# Design review: a minibinder for a LAGLIDADG endonuclease

The binder covers a patch of exposed strands and flanking helices on a LAGLIDADG endonuclease from Mortierella sp. AD032. This surface mixes hydrophobic side chains with charged groups and accessible backbone. All structures and binding outcomes described here come from computation, and none has been measured.

The target sequence, which may be one domain of the protein: MPPTHNNNIARNDSNQIMPVAIVVDGFTLGDASVLETPSSWTISDMKAFLKSTIHNNPKYSNLNIEEFHLWRVLIPRPSYHKDSKRLHRNLVILSEINIKCKLVDNHEVGGVLDENNYPKWMMLAVIEPYP

The starting minibinder, 86 residues long: PRRRRFFYYFRRFLRLLQRALERGNELAQRFAARLGMSPEELLRRVLAALASGEASPEEASTFLFQFTLSDMFEFFDAFEDLEDDD

Predicted complex (target, then binder):
């Protein structure tokens, strides 16, 4: 068997970084931060990191987020980058979003949060705090 | 060729922020003040985040969480002509 599996530069492997936009339910797209997520993390790993770091975003610094669910959410993709000036006003309200999937702790980020699998959408990870 | 579009934007944001801080740019100075640090300290952190092999994804994300998408796009709008300086 050959000793190397991924010599092709054009092919990604298990070490790739998946940038994921993170927003808390009830906040705007403009409030989102981006997490540089290793594709090999589990959702459990991702949640543990978010628990320790989400308050670094000043929009979330006063939120009491001890336990939460994570959702993959797909919303209509802006037509081009110039519409980015309107992103600040888009509220992310989980109960109003139709295309969403609650993420499972033992799944790998690279399997469930790869933006390239959703080319016609904007993909978000939405934090739903427990009541 | 569009893989990791958000990653491209964040690294590009950091490079623009670095240049703005080096030039004493007023918007970059206001970002530093908002974060409670001097422009020199912010520049040091930006350089550390850009350094190859010195920052883990966890360390980079911890720093980057302080910036919102609104902050990034405000900066991109202000420095549209600097996008091609690389």
């Amino acid at each position: 068997m050959p000793p190397t599996h991924n010599n092709n530069i054009a092919r990604n492997d298990s070490n790739q970084i998946m940038p994921v936009a993170i927003v808390v339910d009830g906040f705007t797209l403009g409030d989102a931060s981006v997490l540089e997520t290793p594709s090999s993390w589990t959702i459990s790993d991702m949640k543990a990191f978010l628990k320790s770091t989400i308050h670094n975003n000043p929009k979330y610094s006063n939120l009491n987020i001890e336990e939460f669910h994570l959702w993959r959410v797909l919303i209509p993709r802006p037509s081009y980058h110039k519409d980015s000036k309107r992103l600040h006003r888009n509220l992310v309200i989980l109960s109003e979003i139709n295309i969403k999937c609650k993420l499972v702790d033992n799944h790998e980020v690279g399997g469930v949060l790869d933006e390239n699998n959703y080319p016609k959408w904007m993909m978000l990870a939405v934090i739903e705090p427990y009541p | 060729p569009r893989r990791r579009r958000f990653f491209y934007y964040f690294r590009r944001f950091l490079r623009l922020l670095q240049r703005a801080l080096e030039r004493g740019n007023e918007l970059a100075q206001r970002f530093a003040a908002r974060l409670g640090m001097s422009p020199e300290e912010l520049l040091r952190r930006v350089l550390a985040a850009l350094a190859s092999g010195e920052a883990s994804p966890e360390e980079a994300s911890t720093f980057l969480f302080q910036f919102t998408l609104s902050d990034m796009f405000e900066f991109f709008d202000a420095f549209e002509d600097l996008e091609d300086d690389d």

The binder meets the target mainly through its first, fourth and fifth helices and the loop joining the last two. Each design is made from, and compared with, the template, meaning the best design so far.

## 1. Binder positions 4 and 67

With lysine in place of Arg4 and methionine in place of Phe67, the design scores level with the starting template. Lys4 gains a backbone hydrogen bond to target Arg77. Position 67 bonds to target Ser33 through its backbone, which probably explains why its side chain can change.

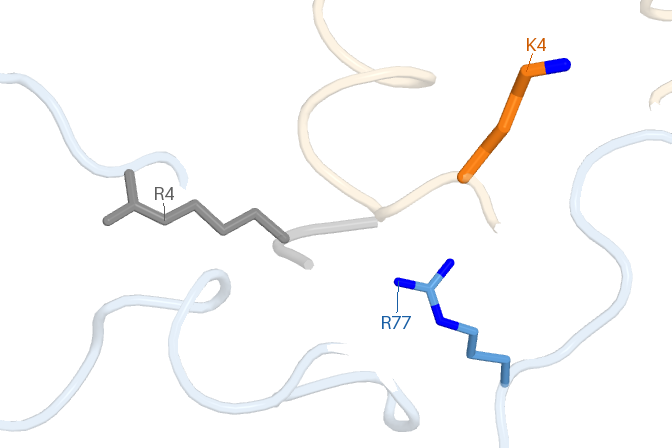
Lysine (orange) in place of Arg4 (gray) is shown with target Arg77 (blue), the old binder laid onto the new pose. Only one of the repeated predictions is pictured each time, with dashes for its possible hydrogen bonds; the text counts only contacts that most of the models share.

## 2. Binder positions 3, 11, 58 and 65

Serine in place of Arg3, asparagine in place of Arg11, tyrosine in place of Glu58 and histidine in place of Phe65 score far below the template. The binder cannot be placed reliably. In the template, Arg11 pairs with target Glu36, and Phe65 sits among target Ile22, Leu35, Leu50 and Ile54. Polar histidine may suit that pocket poorly, though no mutation is isolated.

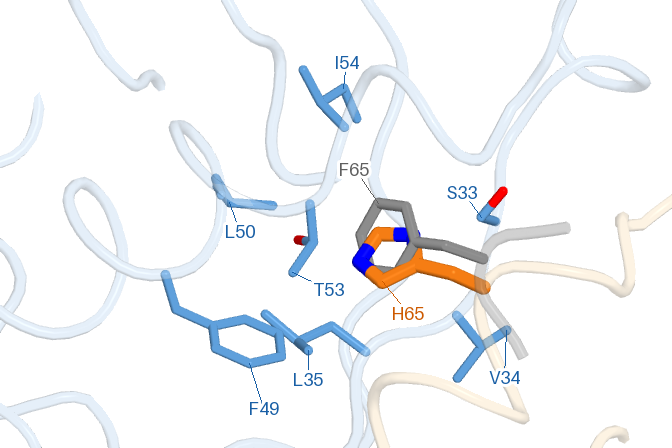
Histidine in place of Phe65, with target Leu35, Phe49 and Ile54.

## 3. Binder positions 5, 9, 65 and 66

Glutamate in place of Arg5, histidine in place of Tyr9, tyrosine in place of Phe65 and leucine in place of Gln66 are predicted to be severely damaging. No dependable complex emerges. Burying a hydroxyl in the hydrophobic pocket around binder position 65 is one plausible cost, but the other mutations may contribute.

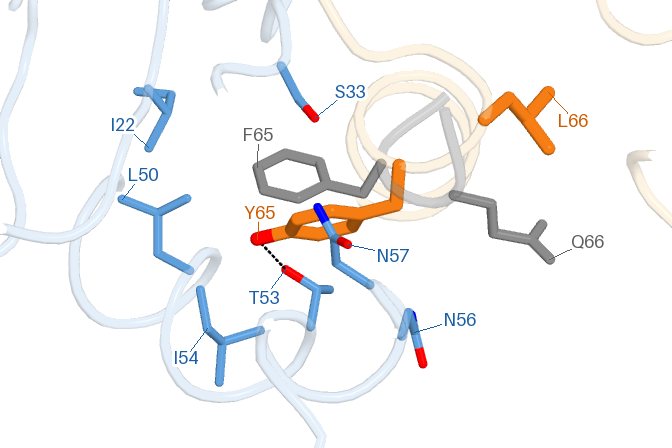
Tyrosine in place of Phe65 and leucine in place of Gln66, with target Ile22, Ile54 and Asn56.

## 4. Binder positions 5 and 61

Tryptophan in place of Arg5 and threonine in place of Ser61 leave predicted binding about unchanged. Arg5 only grazes the target, whereas Trp5 lies against its Arg77, Pro78, Leu87 and Met122. Thr61, however, loses serine's hydrogen bond to the backbone of target Glu36, so gains and losses may cancel.

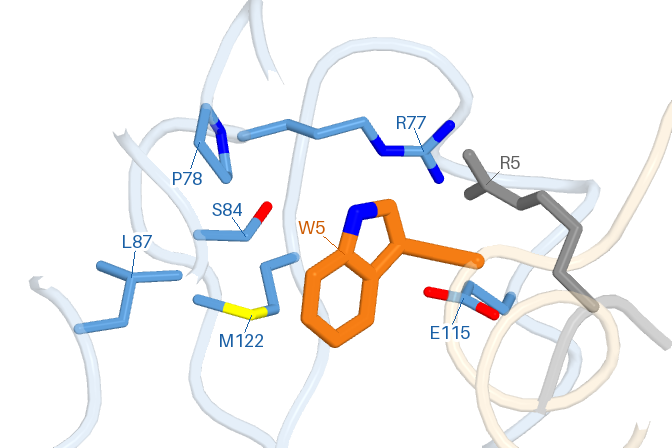
Tryptophan in place of Arg5, with target Arg77, Pro78, Leu87 and Met122.

## 5. Binder positions 58 and 64

Alanine in place of both Glu58 and Leu64 is predicted to be tolerated, without gain. Ala58 keeps contact with target Phe49 but loses Trp41, and Ala64 no longer rests on target Glu36. Neither of these longer fourth-helix side chains appears essential.

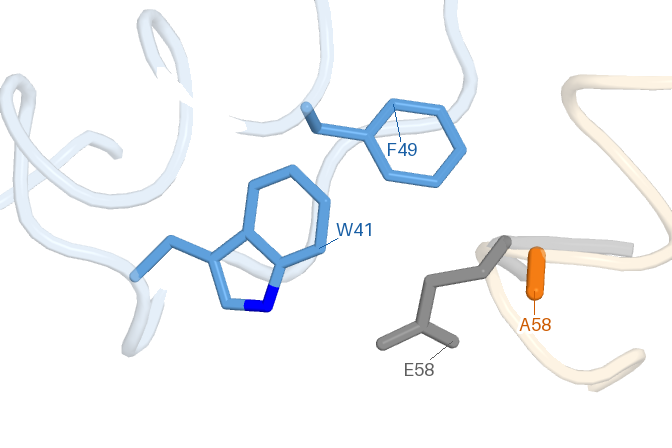
Alanine in place of Glu58, with target Trp41 and Phe49.

## 6. Binder position 69

Asparagine in place of Leu69 comes out even in the prediction. This fifth-helix residue keeps its backbone bond to target Ala32 and adds hydrogen bonds to target Gly30 and His88. These may offset the losses as the pose shifts, including the salt bridge from binder Arg11 to target Glu36.

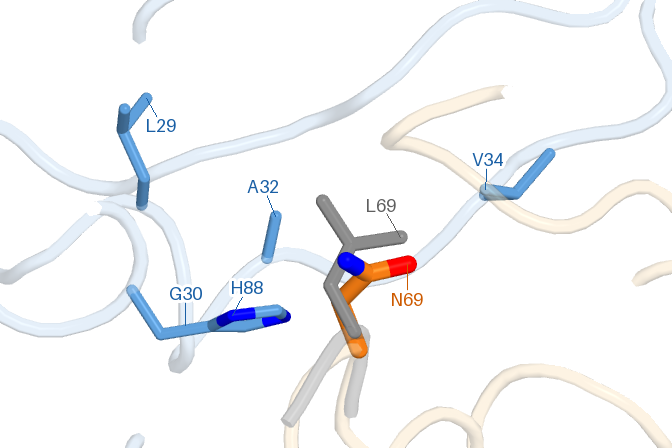
Asparagine in place of Leu69, with target Gly30, Ala32 and His88.

## 7. Binder positions 2, 7, 68 and 70

With threonine in place of Arg2, tyrosine in place of both Phe7 and Ser70, and phenylalanine in place of Thr68, predicted binding is much weaker. The binder's placement becomes uncertain. Thr68 and Ser70 both hydrogen-bond to the backbone of target Gly30 in the template, and aromatic rings may be too bulky for that close approach, although neither is tested alone.

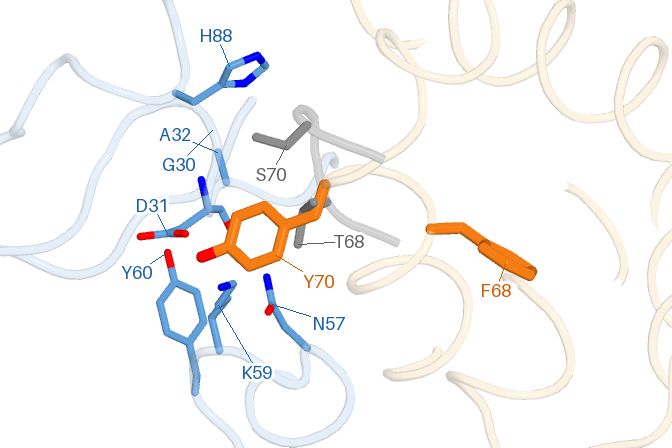
Tyrosine in place of Ser70 and phenylalanine in place of Thr68, laid onto the earlier pose, with target Gly30, Asp31 and His88.

## 8. Binder positions 58 and 66

Lysine in place of Glu58 and isoleucine in place of Gln66 come out behind in the prediction. Ile66 still meets target Asn56, but Lys58 leaves target Phe49 and only brushes Trp41. Since alanine is tolerated at 58, lost negative charge seems a less likely cause than the lysine itself or a β-branched isoleucine in the helix.

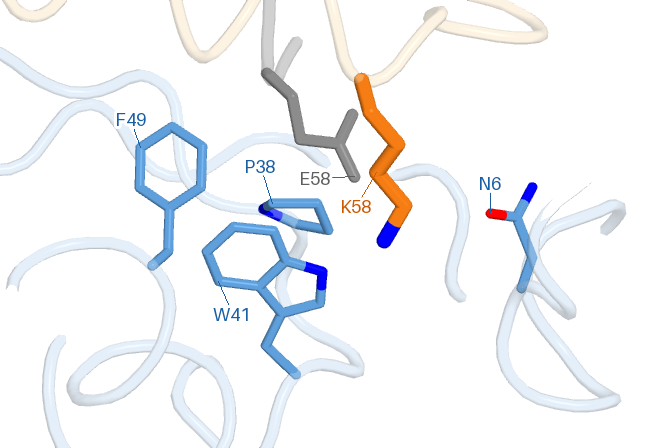
Lysine in place of Glu58, with target Pro38, Trp41 and Phe49.

## 9. Binder positions 2, 4, 11 and 58

A design with glutamine in place of both Arg2 and Arg4, isoleucine in place of Arg11 and aspartate in place of Glu58 scores below the template. Neither glutamine engages the target. Ile11 cannot form a salt bridge with target Glu36, Asp58 misses target Trp41, and binder Pro57 leaves target Ile17. Several small losses may add up.

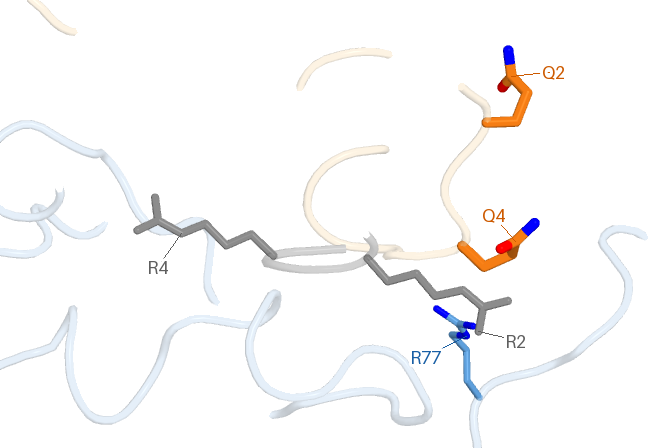
Glutamine in place of Arg2 and Arg4, with target Arg77, the old binder laid onto the new pose.

## 10. Binder positions 57 and 58

Leucine in place of Pro57 and alanine in place of Glu58 make little predicted difference. Leu57 trades target Ile17 and Pro38 for Glu36, while Ala58 again holds target Phe49. Binder Ser61 and Leu64 lose their contacts with target Glu36, suggesting that this region can absorb some rearrangement.

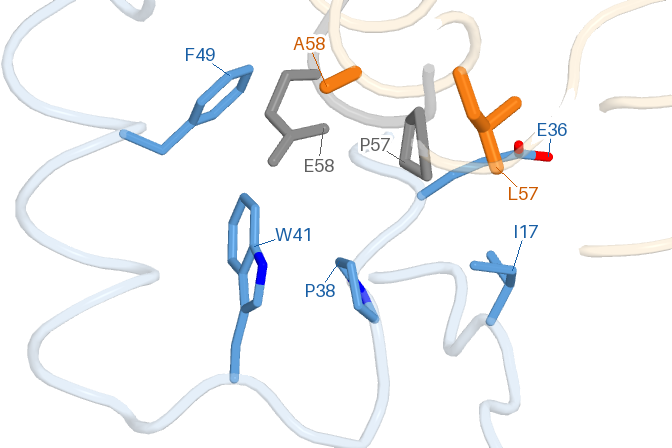
Leucine in place of Pro57 and alanine in place of Glu58, with target Ile17, Glu36 and Phe49.

## 11. Binder position 65

Arginine in place of Phe65 is predicted to be highly damaging. This mutation alone leaves no trustworthy model of the complex. The likely reason is that a charged group cannot be buried cheaply among target Leu35, Leu50 and Ile54.

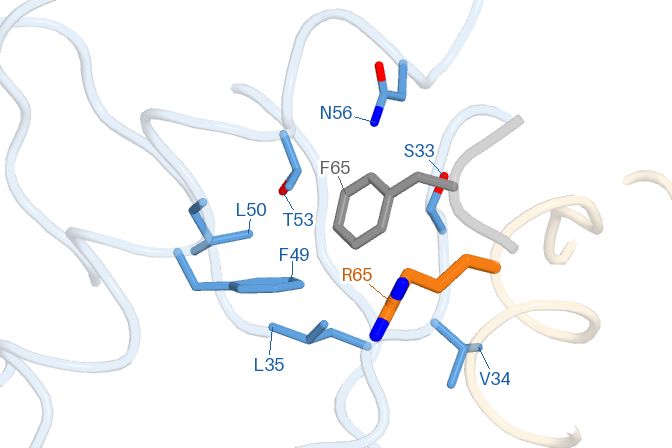
Arginine in place of Phe65, with target Leu35, Phe49 and Leu50.

## 12. Binder position 60

Arginine in place of Ala60 scores above the template. Alanine hardly reaches target Glu36, whereas arginine forms a salt bridge with it, and binder Arg11 gives up its own. The fourth helix may offer a better approach to this carboxylate. This design becomes the template.

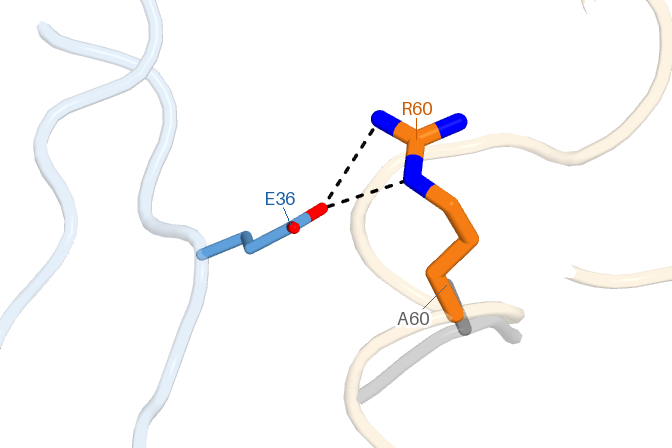
Arginine in place of Ala60, with target Glu36.

## 13. Binder positions 6 and 65

With leucine in place of both Phe6 and Phe65, predicted binding is stronger. Leu6 keeps target Val34 but releases Ala21. Leu65 retains target Leu35, Thr53 and Ile54, gives up Ile22, Val34 and Leu50, and gains Phe49 and a backbone bond with Asn57. A smaller hydrophobe may let the helix settle better, though either mutation could be responsible. Both join the template.

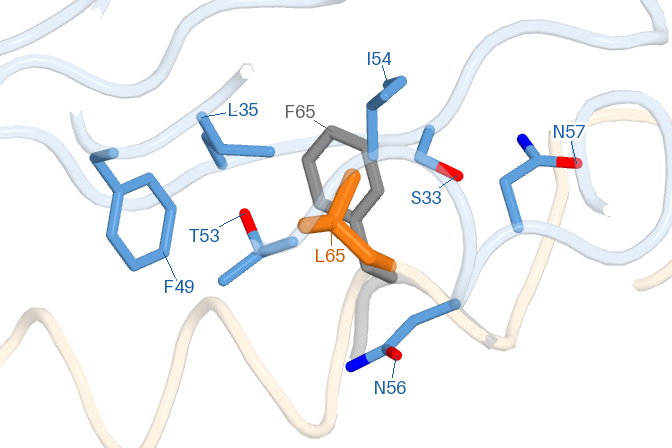
Leucine in place of Phe65, with target Leu35, Phe49, Ile54 and Asn57.

## 14. Binder position 69

Phenylalanine in place of Leu69 scores about the same as the template. The backbone bonds to target Gly30 and Ala32 persist, and the ring exchanges target Leu29 for Ala21, Val34 and Met122. The broader contact brings no clear predicted benefit, and the template stays.

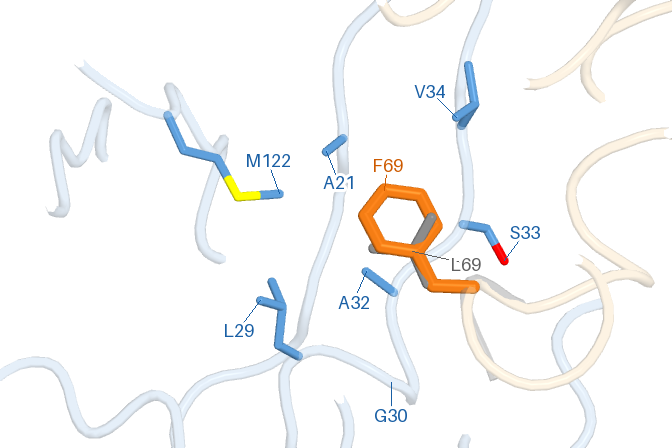
Phenylalanine in place of Leu69, with target Ala21, Val34 and Met122.

## 15. Binder positions 6, 57, 65 and 69

Isoleucine in place of Leu6, alanine in place of Pro57, tryptophan in place of Leu65 and phenylalanine in place of Leu69 come out far behind in the prediction. Ala57 loses target Ile17, and binder Thr62 loses its bond to target Asn56, yet Trp65 touches more of the pocket. The contacts do not explain so large a drop, though the bulky indole may strain the fit.

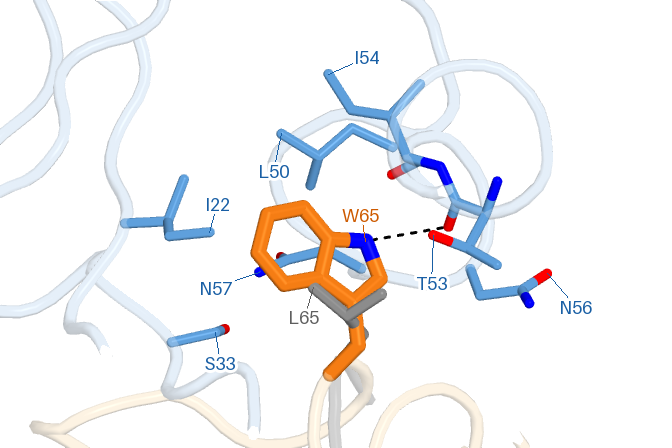
Tryptophan in place of Leu65, with target Ile22, Leu50, Thr53 and Asn56.

## 16. Binder positions 10, 52, 69 and 73

Glutamine in place of Phe10, arginine in place of Ser52, phenylalanine in place of Leu69 and methionine in place of Phe73 are predicted to be advantageous. Phe69 reaches target Ala21, Val34 and Met122 while keeping Leu29, and Met73 adds target Tyr80. Gln10 largely withdraws from target Val34, and Arg52 makes no lasting contact. Phe69 alone is neutral, so the gain presumably needs at least one of the others. All four enter the template.

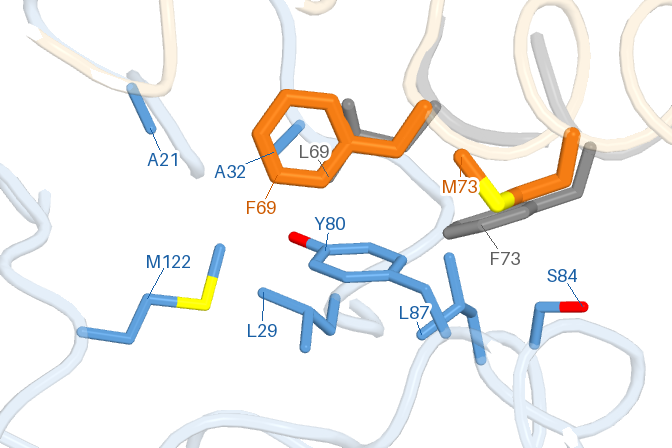
Phenylalanine in place of Leu69 and methionine in place of Phe73, with target Leu29, Tyr80 and Met122.

## 17. Binder position 64

Valine in place of Leu64 makes predicted binding much weaker. Leucine rests against target Glu36, but the valine design has no reliable bound position. Because alanine is tolerated here in an earlier template, β-branching within the helix is a likelier cause than the lost contact.

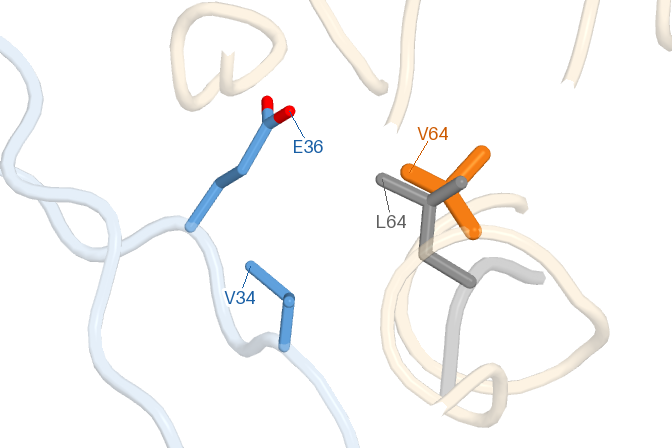
Valine in place of Leu64, laid onto the earlier pose, with target Val34 and Glu36.

## 18. Binder positions 64 and 66

Methionine in place of Leu64 and asparagine in place of Gln66 score on a par with the template, which is retained. Both new side chains only skim the target, while binder Gln10 and Arg60 add contacts with target Glu36, perhaps compensating. Tolerance of methionine fits the idea that position 64 needs a helix-friendly residue.

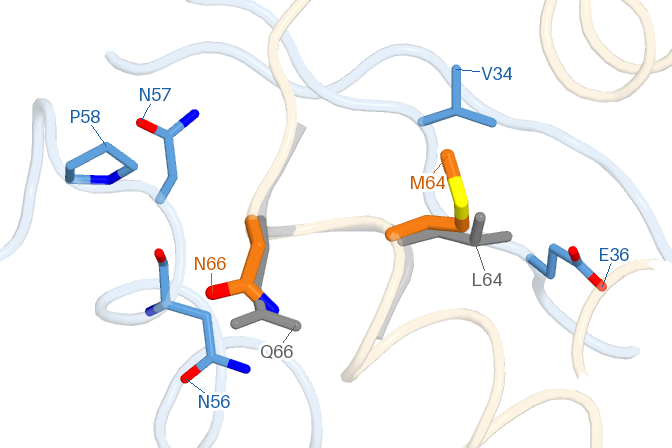
Asparagine in place of Gln66 and methionine in place of Leu64, with target Val34, Glu36 and Asn56.

## The best design and what the target favors

Design 16 is the best overall, scoring far above the start with a confidently predicted interface. It carries Leu6, Gln10, Arg52, Arg60, Leu65, Phe69 and Met73.

Its sequence: PRRRRLFYYQRRFLRLLQRALERGNELAQRFAARLGMSPEELLRRVLAALARGEASPEERSTFLLQFTFSDMMEFFDAFEDLEDDD

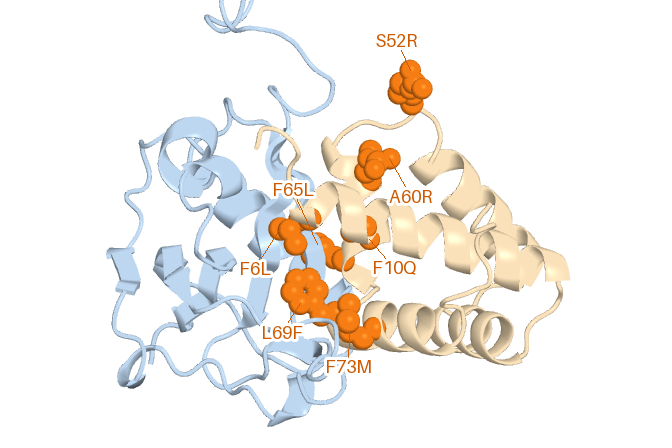
The final complex, with the target pale blue, the binder pale orange and side chains that differ from the start as orange spheres.

The predictions favor an interface centered on binder positions 65 to 70, whose backbone bonds to target Gly30, Ala32 and Ser33. Position 65 calls for a medium-sized hydrophobe, leucine in the best design or phenylalanine. Arginine there is highly damaging in the models, and designs containing histidine, tyrosine or tryptophan fare similarly, albeit alongside other mutations. Small hydroxyl side chains look safer than aromatics at 68 and 70.

Around this center, the models favor arginine at 60 to pair with target Glu36, and leucine, methionine or alanine over valine at 64. Position 58 accepts glutamate or alanine, while lysine, aspartate and tyrosine appear only in lower-scoring combinations. Position 69 accepts leucine, asparagine or phenylalanine, each preserving the backbone bond to target Ala32. Extra contact alone does not reliably strengthen predicted binding, so the predictions favor keeping those backbone bonds intact and keeping charge and excess bulk out of the hydrophobic pocket.